Interviewer: The target is a bacterial Fe2OG dioxygenase domain-containing protein: MTRRTNIVSNLLSSNQVDQYNQEGYLLMSGLIPNSISVKAEQEMWRCSDVKADEPETWTNGTIAANYLNDDIVACYTDEFITVAAQLAGDDPATYSKPEEAYSLNVFPSTGEWSWSRPHIDHSIKTDGYKTFPRAFRIAAMTYLSDVEEHGGGTIVWPRSHHRIWSLAKSNPTYYEYMWVLGNDIERADLGTPMELTPNRGDVLFYHFLCAHSGSKNVNSQPRFALNTKW

The starting nanobody, with both chains numbered sequentially, is: QVQLQESGGGLVQAGGSLRLSCAASGTTLSDYNNGWYRQAPGKQREWVAGIGTNGVTAYADFVKGRFTISRDNAKNTVFLQMNSLKPEDTAVYYCNRISSGDDDLLDPWGKGTQVTVSS

Structure prediction before any mutation:
Amino acid sequence: MTRRTNIVSNLLSSNQVDQYNQEGYLLMSGLIPNSISVKAEQEMWRCSDVKADEPETWTNGTIAANYLNDDIVACYTDEFITVAAQLAGDDPATYSKPEEAYSLNVFPSTGEWSWSRPHIDHSIKTDGYKTFPRAFRIAAMTYLSDVEEHGGGTIVWPRSHHRIWSLAKSNPTYYEYMWVLGNDIERADLGTPMELTPNRGDVLFYHFLCAHSGSKNVNSQPRFALNTKW
Amino acid sequence: QVQLQESGGGLVQAGGSLRLSCAASGTTLSDYNNGWYRQAPGKQREWVAGIGTNGVTAYADFVKGRFTISRDNAKNTVFLQMNSLKPEDTAVYYCNRISSGDDDLLDPWGKGTQVTVSS
């Protein structure tokens, strides 16, 4: 039996595409339906060793985990995949729907608010994240909770993808691997960083060379988010 | 929990050499790209050298030709051989894995090892 795919309309305005290309990121408001994002967070708490109503059980800082849970993986809708591919300039049909969800959850910590050093993504366990050709097409953070000011929001360096690309091209043999480029990105003029304060269901798309970092959560509620790359 | 133990620092005259060691527990260093970092008083921590899982090495410009990073997988240890030391190399030296991406999921920093280069 022949599989039929729905015709997927362009979900992005030309202004949104232009912002992504110029700034290196796009925060899309409400891309994930609220019913999906609420259920995903509920399942994430249910699968957790800590309890939502018992903050004394929480750990400090950032916790990563992988989930096979269908309600969490449901965040990766056809609309999500279509937007990611279109921003990257790719055919959505070439993008695999994720079968598991990787979370990055930031629990409250004491002390002054700060952010981590800027970075670009690269592989931890392989040497396959080469700079040329690009190691991956696009990345996304999906927020499963509202993120208030200083509540663990992602820090982005707008326009930094242009400057980091120029750095990479200045010595392509030396920057063959993205981890080498990533350790040198501060030699580029990264510009002024910006704290993002997304709402539940928002998705941050970022260019593979857009500098970004995590930040500390000095508020009272954890920030739950998923991360994926294509 | 991952623990990183830096050692091998000390006081040395300009032009001298030191070899730093980074022993790890709770992780297998050869599974990751690893780096040496340093922090002088009042300055931000900065990357010094790295070694990839495939053995490829890279160095910050300010240590070019003077420092050599290596790894002994059997000992789960990364080394930094520092030659031709200069007073501006004075700092606390730390090891860690090189960040993998999306958020800063580095291992907890160790106490570091102090390197002091006298003129």

Designer: All structures and outcomes here are computed, not measured.

Interviewer: Binder I51 in CDR2 grazes target W179, and S100 in CDR3 grazes target residues 121–124. With I51W+S100L, is binding tightened or loosened?

Designer: Loosened, by the prediction. No reliable pose emerges, perhaps because the larger side chains lack room. The starting design stays the reference.

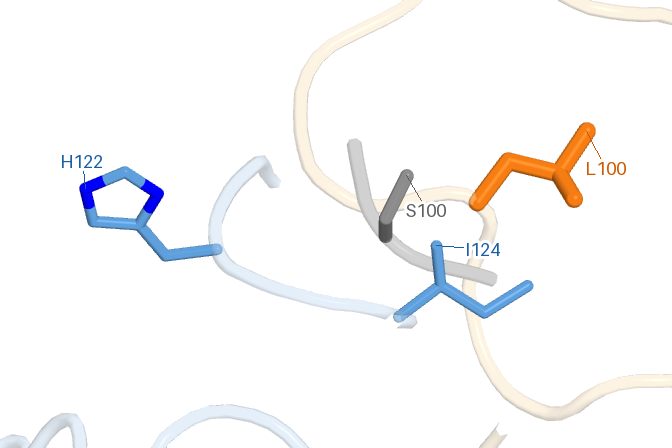
S100L near target H122 and I124, with old side chains gray, new ones orange and target residues blue. In every panel, a dashed line is a polar contact in that particular model; the text goes by what most predictions agree on, which may be fewer bonds.

Interviewer: Y32 in CDR1 rests against target I124 and K125, while G52 in CDR2 skims target W179. Is Y32A+G52S worth pursuing?

Designer: No, it's predicted to bind worse, with no convincing placement. Losing the ring's packing could contribute.

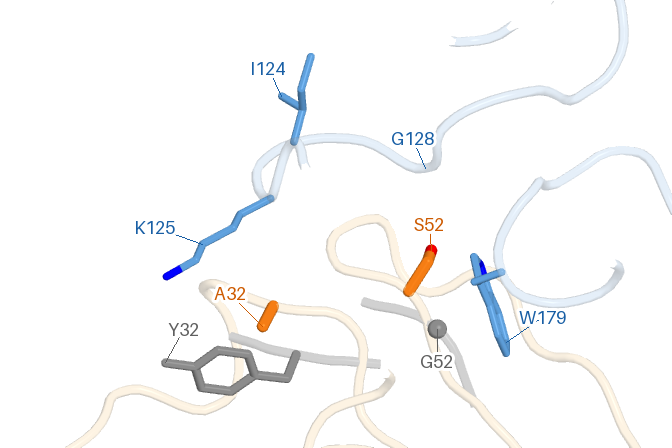
Y32A+G52S with target I124, K125 and W179.

Interviewer: In CDR3, D104 has no lasting contact, and L105 lies against target A64 and L104. What happens with G52W+D104L+L105H?

Designer: Predicted binding weakens. Without a dependable pose, I can't single out a cause.

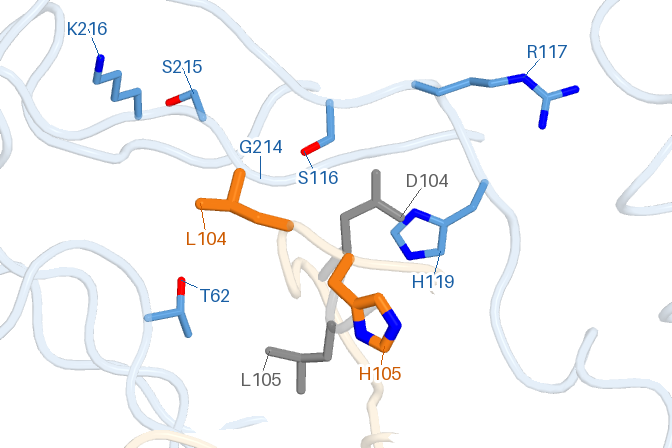
D104L+L105H with target T62, R117 and H119.

Interviewer: N33 in CDR1 leans on target W179, and T53 in CDR2 brushes target K125, T126 and D127. Does N33I+T53V damage binding?

Designer: It doesn't; predicted binding improves, making this the reference. I33 packs against target I124 and W179, and forms a backbone-to-backbone hydrogen bond with I124. V53 and N54 gain backbone hydrogen bonds to target D127, though L105 loses target L104. Isoleucine plausibly suits its greasy neighbours, but the two changes share the credit.

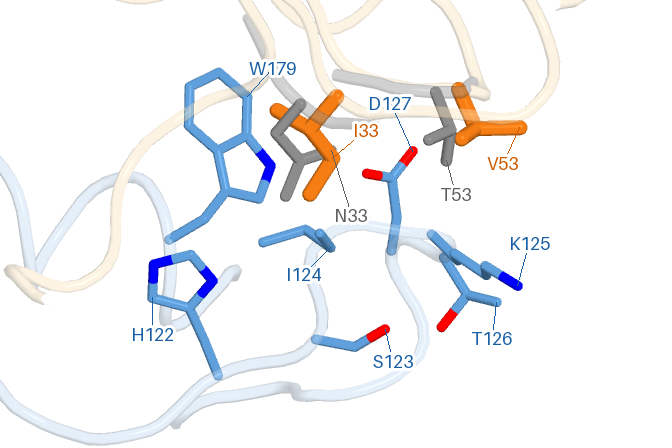
N33I+T53V with target I124, D127 and W179.

Interviewer: A58 in CDR2 sits against target W179 and V180, G101 in CDR3 skims target S116, R117 and H119, and L105 still meets target A64. Is binding better after A58Y+G101N+L105S, or not?

Designer: It's predicted to be far worse, with no trustworthy pose. Tyrosine may crowd a spot that fits alanine, while serine gives up hydrophobic surface.

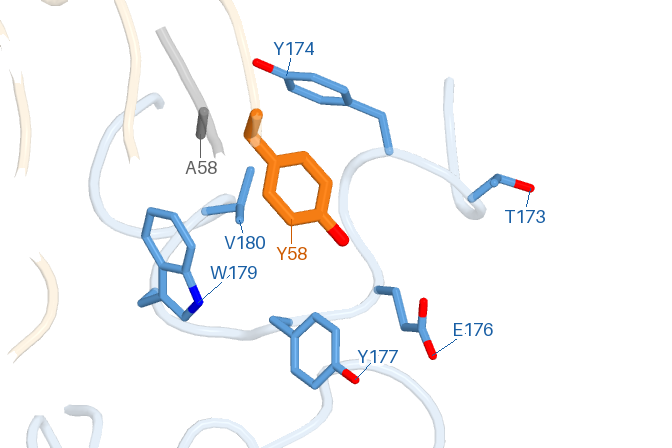
A58Y with target Y174, W179 and V180.

Interviewer: G50 in CDR2 just reaches target W179. Changing it alongside those same CDR3 positions, does G50T+G101Y+L105G tighten or loosen binding?

Designer: It loosens it greatly in the model, and no clear pose appears. Replacing glycines might cost space or backbone freedom.

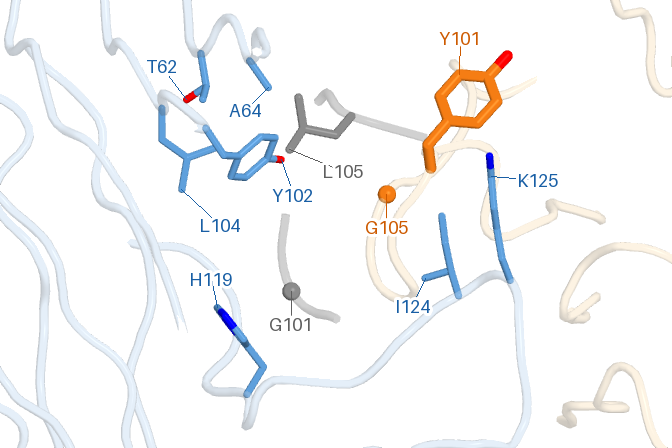
G101Y+L105G laid onto the reference's pose, with target A64, Y102 and H119.

Interviewer: S100 now grazes target H119, I120 and H122, D104 grazes target T62, and L105 rests on target A64. Is S100N+D104N+L105F worth pursuing?

Designer: Yes, it's predicted to bind better and becomes the reference. N100 packs against target H122 and hydrogen-bonds to its backbone. F105 lies on target I124, N104 brushes target T62 and A64, and binder D102 gains a hydrogen bond to target Y102. An amide meeting backbone and a ring covering a hydrophobic side chain may both help.

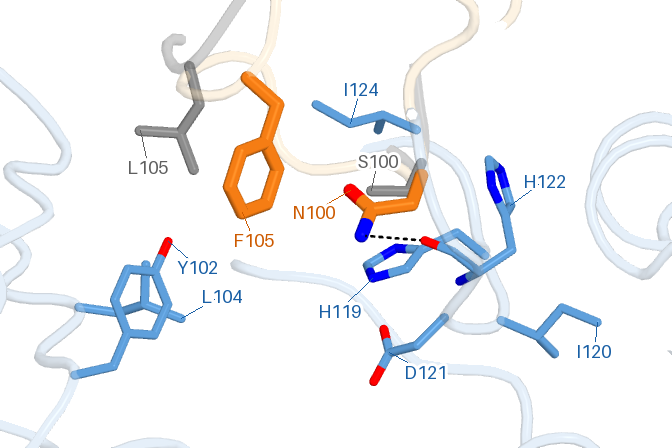
S100N+L105F with target Y102, H122 and I124.

Interviewer: Y32 and I33 both cover target I124 and K125, I33 also meets W179, and N100 holds target H122. What happens with Y32M+I33S+N100G?

Designer: Predicted binding gets much weaker, with no credible pose. Probably too much packing and hydrogen bonding goes at once.

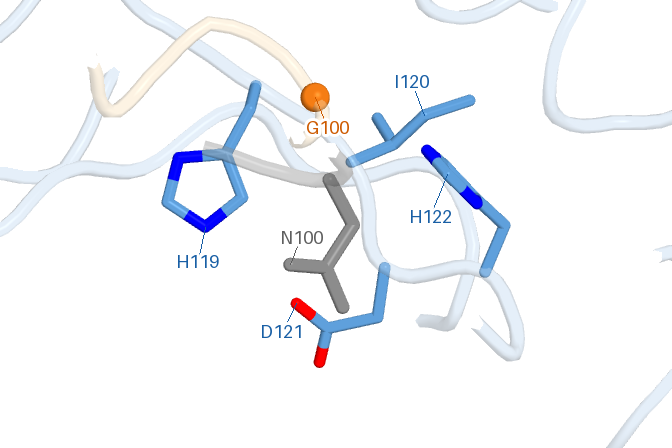
N100G with target H119 through H122.

Interviewer: S30 in CDR1 lightly touches target T126, as Y59 in CDR2 does target Y174 and R187. Does S30G+Y59G damage binding?

Designer: It does; predicted binding suffers. G30 has no stable contact and G59 only skims target Y174. Such faint contacts explain little.

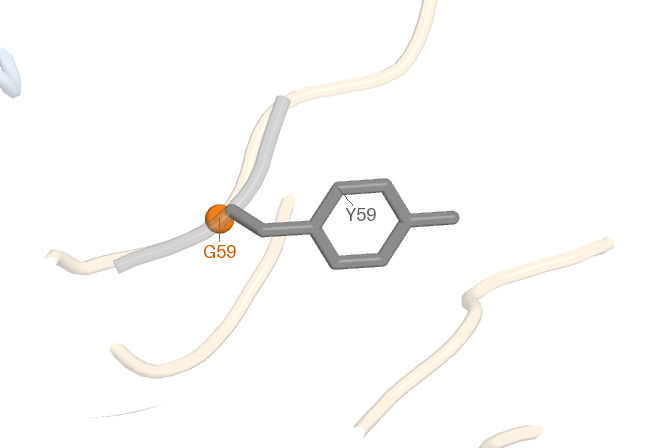
Y59G, with no target residue close enough to draw.

Interviewer: Back on the reference, I51 still grazes target W179. Is binding better after I51R+Y59G, or not?

Designer: Better, the model says, so this is the new reference. G59 makes a backbone hydrogen bond to target Y174, and I98 in CDR3 gains packing against target I124 and N183. R51 still only grazes W179, so any contribution is probably indirect. Evidently the outcome with Y59G depends on its partner.

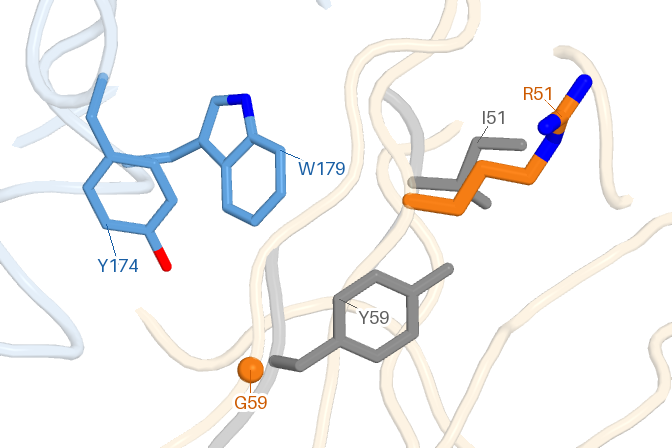
I51R+Y59G with target Y174 and W179.

Interviewer: I33 now packs against target I124, T126 and W179, G101 skims target H119, and F105 covers target I124. With I33F+G101S+F105Y, is binding tightened or loosened?

Designer: Greatly loosened, by the prediction, with no reliable placement. A ring may be too bulky at 33, though the other changes could matter.

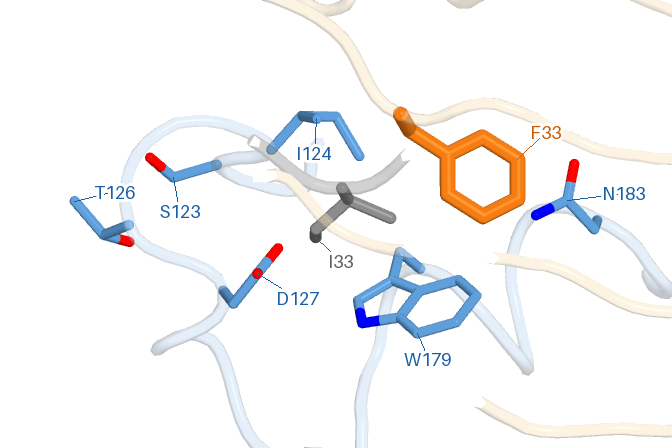
I33F with target I124, T126 and W179.

Interviewer: I33 and G50 both neighbour target W179, the glycine only faintly. Is I33F+G50M worth pursuing?

Designer: No, it's predicted to bind far worse, again without a convincing pose. That fits crowding near W179, although I33F never appears alone.

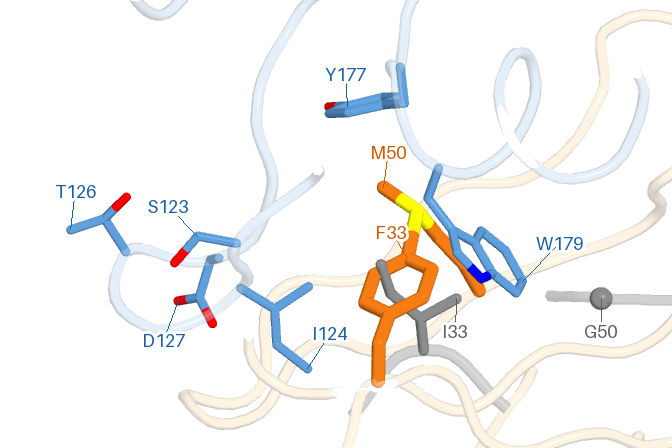
I33F+G50M with target I124, Y177 and W179.

Interviewer: D31 in CDR1 brushes target K125, and G101 brushes target H119. What happens with D31E+G101S?

Designer: Predicted binding weakens. E31 only grazes target I124 and K125, forming no salt bridge, and S101 still skims H119. I98 loses its packing on I124, which may account for the drop.

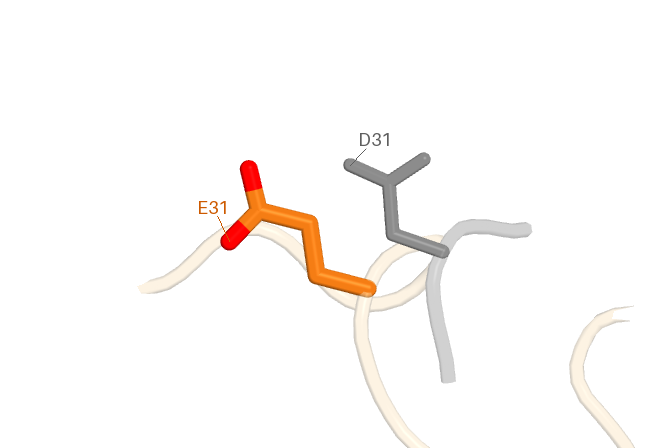
D31E, with no target residue close enough to draw.

Interviewer: R97 in CDR3 just touches target I124, as D31 does target K125. Does D31A+R97Y damage binding?

Designer: It does, severely, in the prediction. A31 still brushes K125, and Y97 has no lasting contact. I33 gains packing on target D127 but loses its hydrogen bond and packing with target I124, which I98 also releases. These peripheral residues may help position the loops.

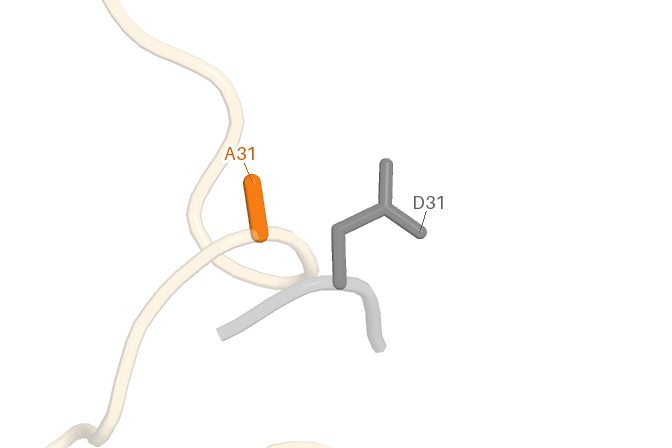
D31A, with no target residue close enough to draw.

Interviewer: Which design comes out best?

Designer: The one carrying N33I+I51R+T53V+Y59G+S100N+D104N+L105F. It's predicted to bind far better than the start, with moderate confidence in the interface: QVQLQESGGGLVQAGGSLRLSCAASGTTLSDYINGWYRQAPGKQREWVAGRGVNGVTAGADFVKGRFTISRDNAKNTVFLQMNSLKPEDTAVYYCNRISNGDDNFLDPWGKGTQVTVSS

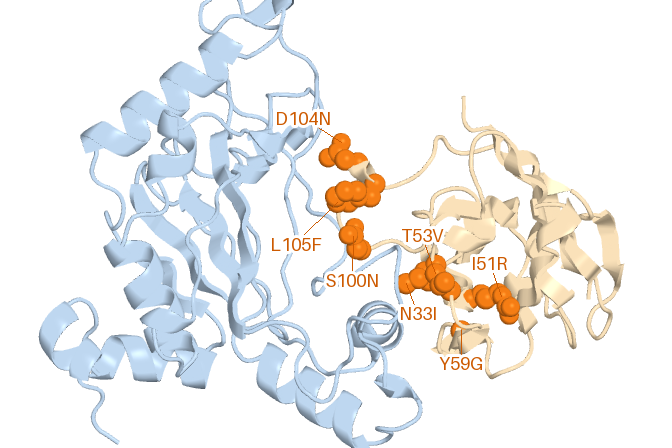
The final complex, target pale blue and binder pale orange, with changed side chains as orange spheres.

Interviewer: What does this target want from a binder?

Designer: The predictions favor hydrophobic cover for target I124 and W179. Binder I33 and I98 reach both, Y32 and F105 add rings against I124, and small A58 fits against target Y174, W179 and V180.

Around that core, they favor backbone hydrogen bonds from binder 33 to target I124, 53 and 54 to D127, 59 to Y174, and 99 to H122. An amide at binder 100 sits well beside H122, and aspartates at binder 61 and 102 pair with target R187 and Y102.

They disfavor variants that replace the binder's glycines at 50, 52 or 101, put rings at 33 or 58, remove the ring at 32, or loosen the hold on target I124. Every change came with others, so these are leads about individual positions, not proof.